Ranking nanobody variants against a PepSY-like domain protein

The target was the beta-lactamase-inhibitor-like PepSY-like domain-containing protein from Bacteroidota.

Target sequence: MKKISLIILLGVSTALTFSSFKTTIVKTSQHRRIEEVEYDTINFESTIVSGVKLGGPYGALLEKLGSPDSVRKEETPDAQNSDHFEIYLYGKDSFYVMDEIVSGFELKSTKFQLDNLGGLKVGDPIAKVKKMFPKSYKFRDIDEFNPSWITISVQFGSSDSFLEIYCENSKIKSITTVTDDEEEEE

Starting nanobody, numbered sequentially: QVQLVETGGGLVQPGGSLRLSCTASGFTFSNYAMNWVRQAPGKGLEWLSGISAFLGDTYYADSVKGRFTISRDNAKNTLYLQMNSLQPDDTAVYFCAKHKPLGGGRPGFISRFDYWGQGTQVTVSS

Modelled complex:
């Protein structure tokens, strides 16, 4: 049986009890040939966090940032031909390492900045993001129930990977790299 | 295809406990934050709890904090909600939901939930 999803609600009369829920999901599931989402793009290997380059060797974490608070090895079934996926923790901030390569990060503190993106960091005003990434800002996701919660997605090239800039009350609360494999299957 | 299946609902007396499970398939479960949401009869959606990808950090709405516990078992592709001290106001359909790639480590961004389970009914009544 198919689960409730953006597509599933098309043919099933179970929506009466879930009218508010269905409206939220159907709004995002509608096939809109004329509506095209276009994000600003950045280059993955040109993305540098306080001297640490994405796609560079993980040793840069130790050299630039010092010893992490801990390193956690994750069990992930999706690591194709990868023997290692590790999370290097620096307080509330983390860096992802796959096959000895810095593959991503989650920044939640004001400690680190995106060097080649005007020093963008947690705590910066959303206006800075709008100026840097006007296309991504145009297509920002605003939470229906908490309108001060806003996500701006900046694409890494033409890939399924994004720099996600989350804002609360017009300030950046986190900057995270993500991959969205599920959008690829549409 | 992405699939989320909730189980463990039912009828329970006030003060009782239930444990909900949500079994996931069709995506790499460990890469996504997961959430529990409920909808009481005639009410809108209420986010209850979320758990982050990778690190497993947990978050709770004030209405359930201290009574409900979210957890995940990535090896079994399963999300859990332990519900204690249940009251009649907890009567609702309970859904698990998959978060789109992260809106900044903040579970409960309901507009970013792309897949939902069918829901399981919880009824708290004497």
């Amino acid at each position: 049986m198919k689960k409730i999803s953006l597509i599933i609600l098309l043919g099933v009369s179970t929506a009466l009890t879930f009218s508010s829920f269905k409206t939220t999901i159907v709004k995002t599931s509608q096939h809109r040939r004329i509506e095209e989402v276009e994000y600003d793009t950045i280059n993955f290997e040109s993305t540098i966090v306080s001297g640490v380059k994405l796609g560079g060797p993980y040793g840069a974490l130790l050299e630039k940032l010092g010893s992490p608070d801990s390193v956690r090895k994750e069990e992930t079934p999706d690591a194709q031909n990868s023997d290692h996926f590790e999370i290097y923790l620096y307080g509330k901030d983390s860096f992802y390492v796959m096959d000895e390569i810095v593959s991503g990060f989650e920044l939640k503190s004001t400690k680190f900045q995106l060097d080649n993106l005007g020093g963008l960091k947690v705590g910066d005003p959303i206006a800075k993001v709008k100026k840097m990434f006007p296309k991504s800002y145009k297509f920002r996701d605003i939470d229906e129930f908490n309108p001060s919660w806003i996500t701006i997605s900046v694409q890494f090239g033409s890939s399924d990977s994004f720099l996600e800039i989350y804002c609360e009350n017009s300030k950046i609360k986190s900057i995270t790299t993500v991959t969205d494999d599920e959008e690829e299957e549409e | 295809q992405v699939q989320l299946v909730e189980t463990g609902g039912g009828l329970v007396q006030p003060g009782g406990s239930l444990r909900l499970s949500c079994t996931a398939s069709g995506f790499t479960f460990s890469n996504y934050a997961m959430n529990w949401v409920r909808q009481a009869p005639g009410k809108g959606l209420e986010w209850l709890s979320g758990i982050s990808a990778f690190l497993g950090d947990t978050y709770y709405a004030d209405s359930v904090k201290g009574r409900f516990t979210i957890s995940r078992d990535n090896a079994k592709n399963t999300l859990y909600l332990q519900m204690n001290s249940l009251q009649p106001d907890d009567t609702a359909v309970y859904f698990c939901a998959k978060h789109k790639p992260l809106g900044g480590g903040r579970p409960g961004f309901i507009s970013r939930f792309d897949y939902w389970g069918q829901g399981t009914q919880v009824t708290v009544s004497s």

All structures and binding outcomes here are predictions, with no measurements behind them.

1. Mutating the nanobody's serine 30 to aspartate and leucine 55 to arginine was computed to be highly unfavorable. Ser30 had only grazed the target, whereas Leu55 in CDR2 had rested against target Ile87 and Leu89. The variant could not be placed reliably, perhaps because a charge suited that hydrophobic patch poorly. The starting design remained the reference.

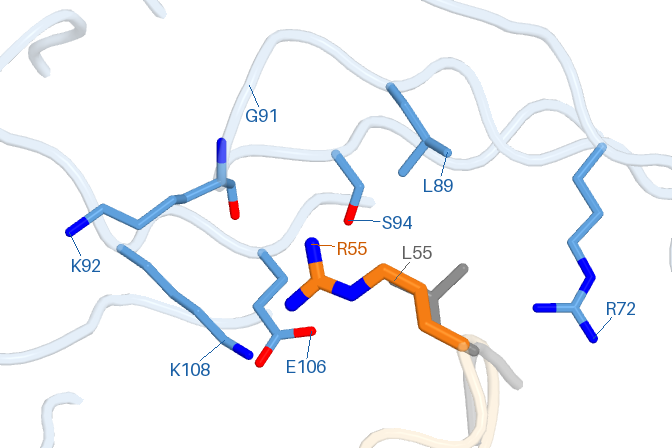
Leucine 55 to arginine, overlaid on the reference pose, with the old side chain gray, the new one orange and target residues, including Arg72 and Leu89, blue. Only one of the repeated predictions is pictured each time, with dashes for its possible hydrogen bonds; the text goes by what most predictions agree on, which may be fewer bonds.

2. With serine 30 to arginine, glycine 108 to proline and isoleucine 110 to methionine, the modelled interaction got much weaker. Ile110 in CDR3 had touched target Phe145 and made a backbone hydrogen bond to Asp143. No dependable pose emerged; proline may have distorted the loop, but its effect was not isolated.

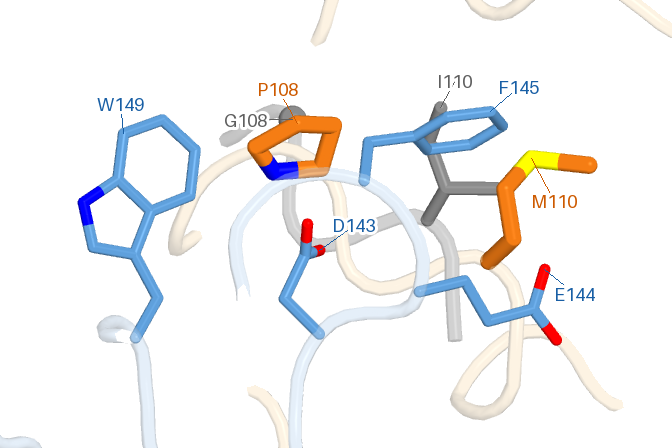
Isoleucine 110 to methionine and glycine 108 to proline, near target Asp143, Phe145 and Trp149.

3. Phenylalanine 54 to histidine with leucine 102 to isoleucine scored above the reference, and both were carried forward. In a shifted pose, His54 kept target Phe85 and Tyr96 but lost Ile87 and a backbone bond to Arg72. Residue 102 made little contact before or after, leaving the gain unexplained.

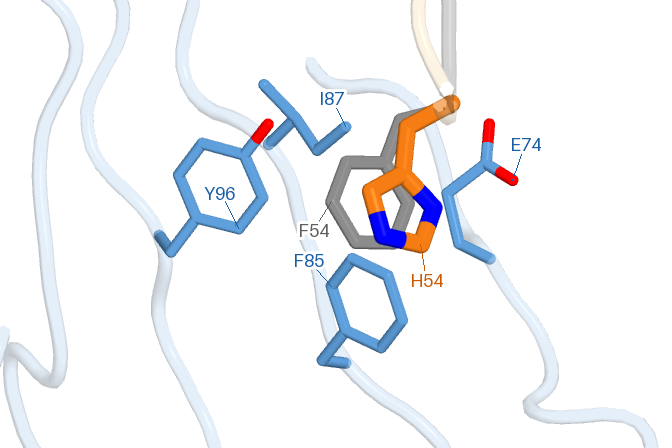
Phenylalanine 54 to histidine, beside target Phe85, Ile87 and Tyr96.

4. Glycine 105 to serine with phenylalanine 109 to arginine scored far below the reference. Gly105 had made only light contact, but Phe109 in CDR3 had lain against target Asp143, Trp149 and Tyr166. Losing that aromatic packing may explain why no convincing pose was found.

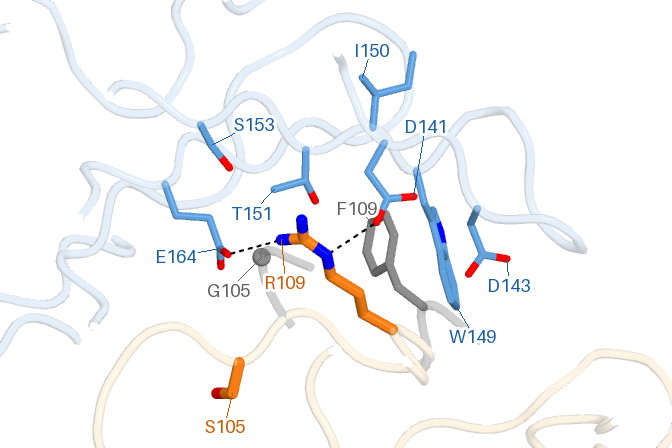
Phenylalanine 109 to arginine and glycine 105 to serine, near target Asp143, Trp149 and Glu164.

5. Changing leucine 55 and tyrosine 59 both to isoleucine made the modelled interaction far weaker. Leu55 had contacted target Arg72, Ile87 and Leu89, while Tyr59 had skimmed Lys108. The variant's placement was uncertain. Since isoleucine is also hydrophobic, side-chain shape may have mattered at position 55.

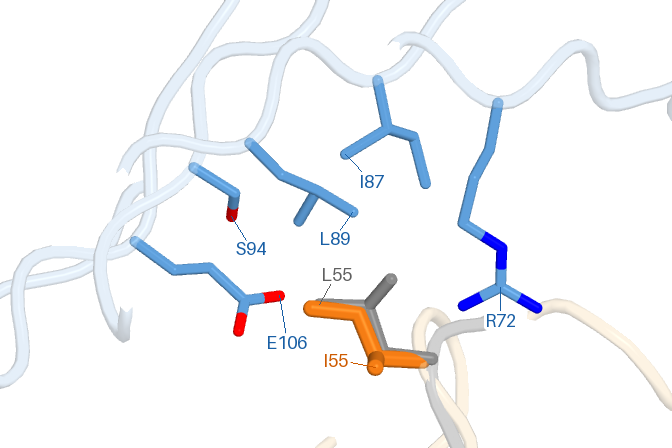
Leucine 55 to isoleucine, overlaid on the reference pose by target Arg72, Ile87 and Leu89.

6. Glycine 103 to arginine and serine 111 to glycine were together computed to be strongly unfavorable. These CDR3 residues had only brushed the target, near Glu164 and Asp143 respectively. The variant had no reliable pose, and crowding or altered loop flexibility was a possible cause.

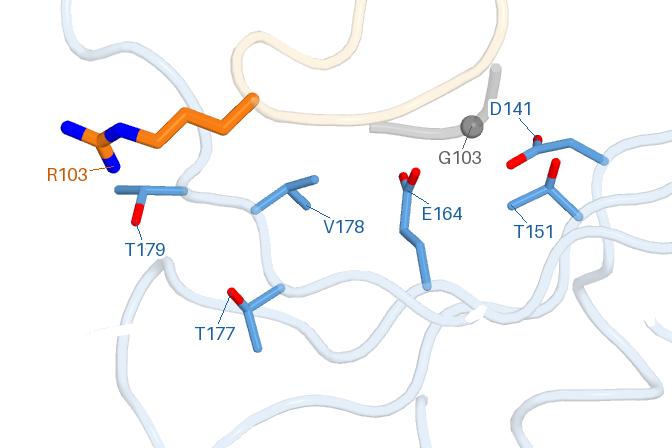
Glycine 103 to arginine, overlaid on the reference pose by target Glu164 and Val178.

7. With asparagine 31 to serine, proline 101 to arginine and glycine 105 to serine, the modelled interaction got much stronger. Pro101 had rested on target Thr179 and Asp180. In a shifted pose, Arg101 formed salt bridges with target Glu164 and Asp180, hydrogen-bonded to Ser153 and touched Val178. Ser105 gained a hydrogen bond to target Glu164, while Ser31 made only light contact. Hydrogen-bond donors plausibly suited this acidic surface, and all three mutations entered the reference.

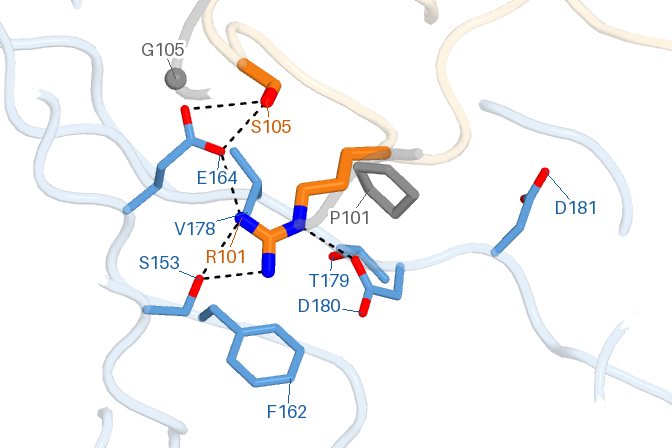
Proline 101 to arginine and glycine 105 to serine, with target Ser153, Glu164 and Asp180.

8. Threonine 28 to serine with phenylalanine 109 to isoleucine scored far below the new reference. Phe109 had nestled among target residues 141 to 143, 149 to 151 and Tyr166, a pocket that the smaller isoleucine hardly reached. In CDR1, Ser28 lost threonine's hydrogen bond to target Asp78, and the pose moved. Either loss could have contributed.

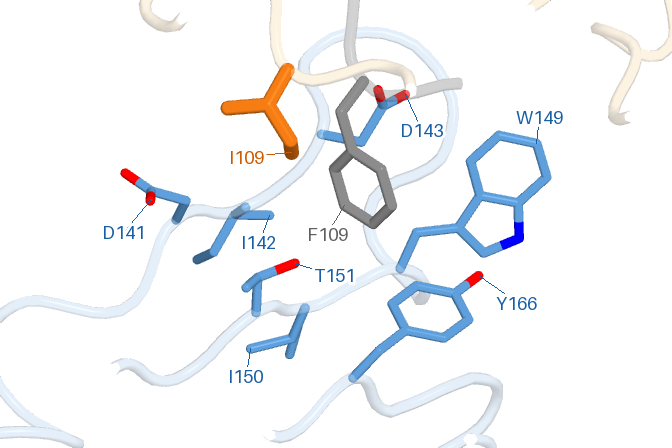
Phenylalanine 109 to isoleucine, among target Asp141, Trp149 and Tyr166.

9. The combination of tyrosine 32 to lysine, arginine 101 to tyrosine and tyrosine 115 to glutamate was computed to be unfavorable. The pose shifted, Lys32 lacked the former hydrogen bond to target Asp181, and Tyr101 touched target Val178 and Asp180 without arginine's salt bridges. These polar losses were the likely cost, as position 115 had no stable contact in either form.

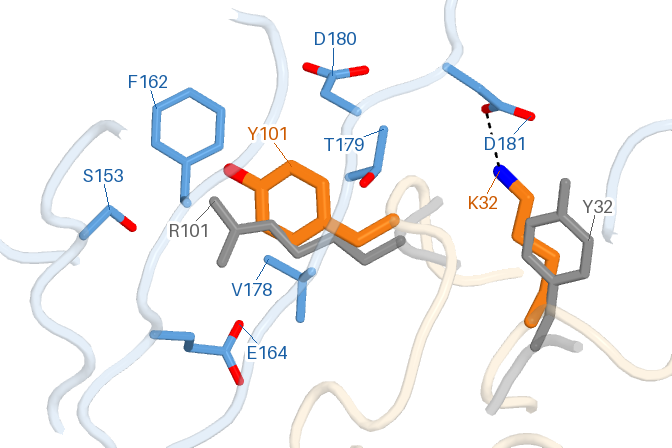
Arginine 101 to tyrosine and tyrosine 32 to lysine, near target Glu164, Asp180 and Asp181.

10. After histidine 54 to phenylalanine and arginine 101 to methionine, the modelled interaction got stronger, and this variant became the reference. Met101 gave up the salt bridges and lay against target Phe162, Val178 and Asp180. Phe54 kept target Phe85, Ile87 and Tyr96 but lost histidine's bond to Glu74. As the pose shifted, the binder's Gly104 backbone bonded to target Tyr96. Nonpolar packing may have outweighed the lost polar bonds, though neither mutation was tested alone.

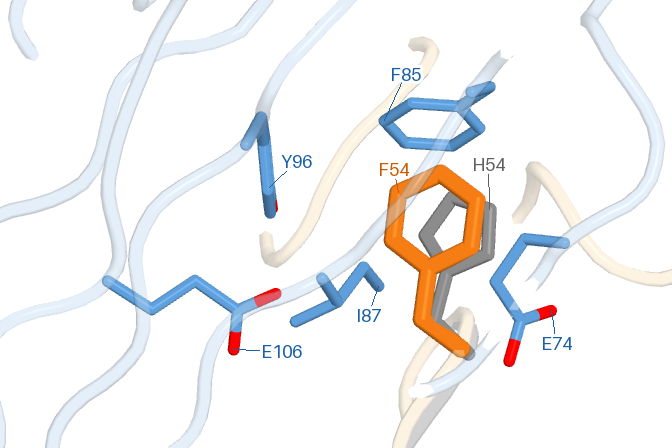
Histidine 54 to phenylalanine, beside target Glu74, Phe85 and Tyr96.

11. Threonine 28 to histidine with phenylalanine 109 to tyrosine was computed to be highly unfavorable. Tyr109 gained hydrogen bonds in the pocket but lost contact with target Ile142 and the backbone bond to Asp143. His28 bonded to target Glu75 instead of Asp78. Burying a hydroxyl may have been costly, but the contacts did not explain so large a drop.

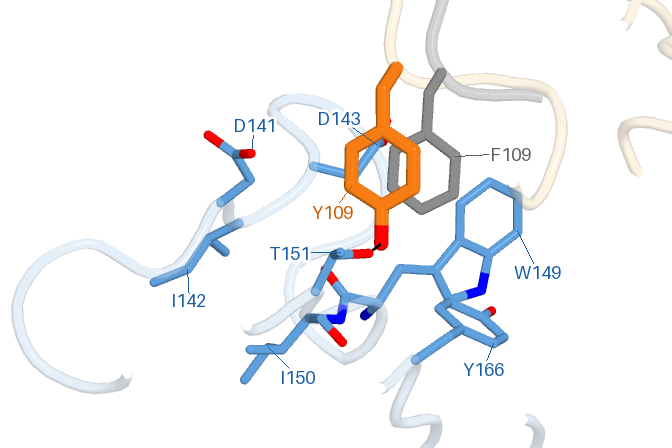
Phenylalanine 109 to tyrosine, among target Trp149, Ile150 and Thr151.

12. A variant with phenylalanine 27 to leucine and phenylalanine 109 to threonine scored below the reference. Position 27 stayed peripheral, while the small Thr109 lost the pocket packing. New backbone bonds from binder Ile110 and Ser111 to target Glu144 may have softened the loss.

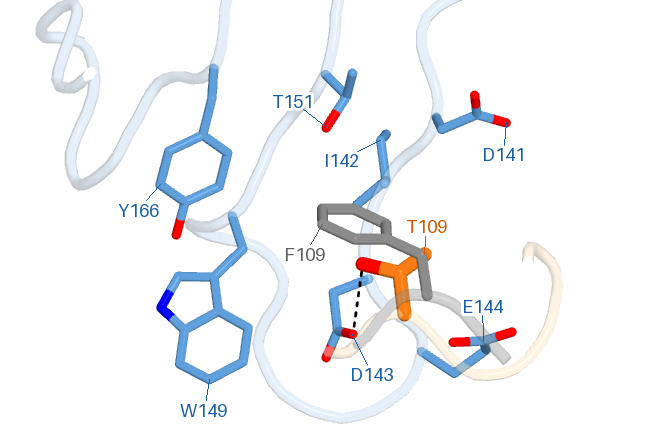
Phenylalanine 109 to threonine, near target Asp143, Glu144 and Trp149.

13. Methionine 101 to glycine with isoleucine 102 to arginine scored about level with the reference, which was retained. Gly101 lost methionine's packing, but Arg102 preserved the backbone pairing with target Thr179. New contacts, including a salt bridge from binder Lys98 to target Asp181, may have compensated.

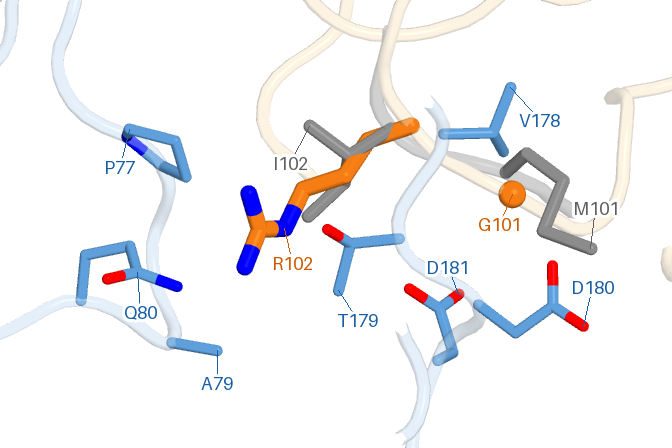
Isoleucine 102 to arginine and methionine 101 to glycine, near target Pro77, Val178 and Thr179.

14. Mutating aspartate 57 to tryptophan and methionine 101 to histidine left the modelled interaction much weaker. In CDR2, Trp57 replaced a salt bridge to target Lys108 with packing against Lys92 and Lys108, and His101 failed to reach target Phe162. Both the lost charge pair and the lost packing could have mattered.

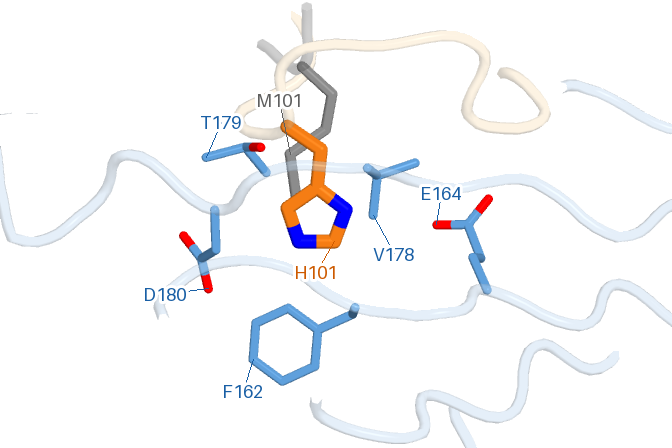
Methionine 101 to histidine, beside target Phe162, Val178 and Asp180.

15. Phenylalanine 54 to isoleucine with tyrosine 115 to glutamine was computed to be unfavorable. Ile54 kept the same target partners, and position 115 still had no lasting ones. Packing loosened at binder Thr28, Leu55 and Met101, suggesting that a ring at 54 helped seat the interface.

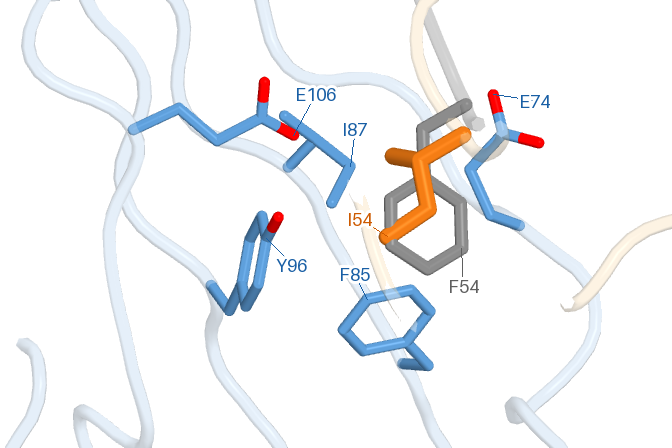
Phenylalanine 54 to isoleucine, beside target Phe85, Ile87 and Tyr96.

16. Together, phenylalanine 109 to leucine, arginine 112 to lysine and aspartate 114 to threonine scored below the reference. In an altered pose, Leu109 kept only target Asp141 and Asp143, and Lys112 retained the salt bridge to target Asp141 but not Glu164. Thr114 made only glancing contact. The smaller side chains at 109 and 112 probably spanned their sites less well.

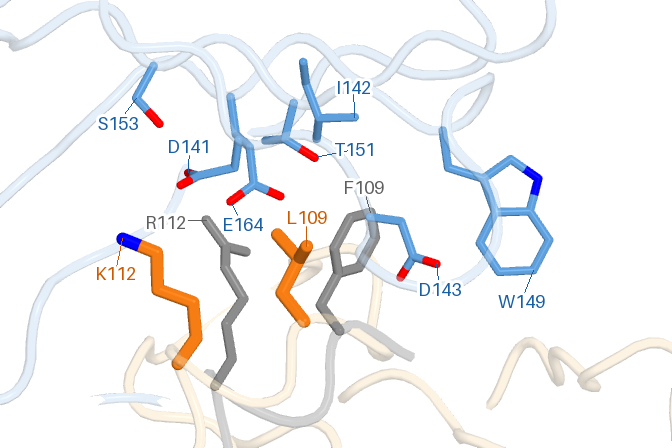
Phenylalanine 109 to leucine and arginine 112 to lysine, near target Asp141, Trp149 and Glu164.

17. With leucine 55 and aspartate 114 both mutated to tryptophan, the modelled interaction got weaker. Trp55 kept target Arg72 and Leu89, adding Ile87 and a hydrogen bond to Ser94, while position 114 had no persistent contact. The contacts did not account for the decline.

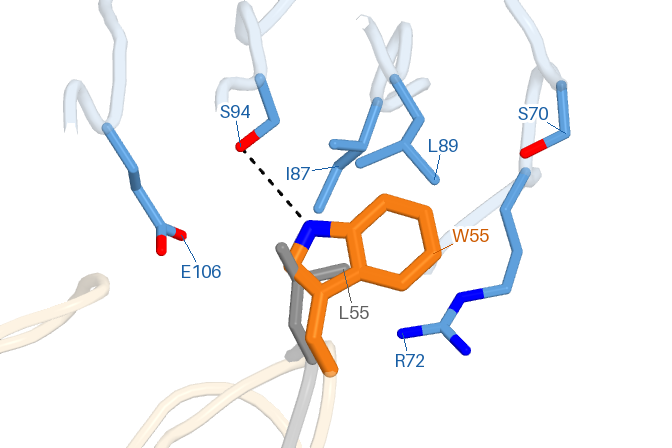
Leucine 55 to tryptophan, among target Arg72, Ile87, Leu89 and Ser94.

The best design came from step 10 and scored far above the start, with a confidently predicted interface. It carried asparagine 31 to serine, proline 101 to methionine, leucine 102 to isoleucine and glycine 105 to serine.

Final sequence: QVQLVETGGGLVQPGGSLRLSCTASGFTFSSYAMNWVRQAPGKGLEWLSGISAFLGDTYYADSVKGRFTISRDNAKNTLYLQMNSLQPDDTAVYFCAKHKMIGGSRPGFISRFDYWGQGTQVTVSS

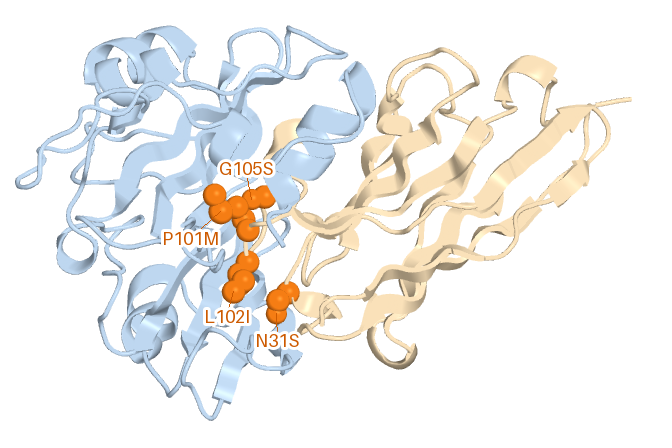
The final complex, with the target pale blue, the binder pale orange and side chains differing from the start as orange spheres.

The predictions favored a binder with Phe109 in the pocket lined by target Trp149 and Tyr166, a ring at 54 against target Phe85 and Tyr96, and Leu55 beside target Leu89. At 101, flexible methionine or arginine accompanied gains and aromatic rings accompanied losses, although glycine was tolerated alongside Arg102. The favored polar contacts, binder residue first, were Thr28 with Asp78, Tyr32 with Asp181, Asp57 with Lys108, Ser105 with Glu164, and Arg112 with Asp141 and Glu164. The predictions argued against removing these pairings or replacing Phe109 or Leu55, even with similar residues. Because every step combined mutations, each preference at a single position remained an inference.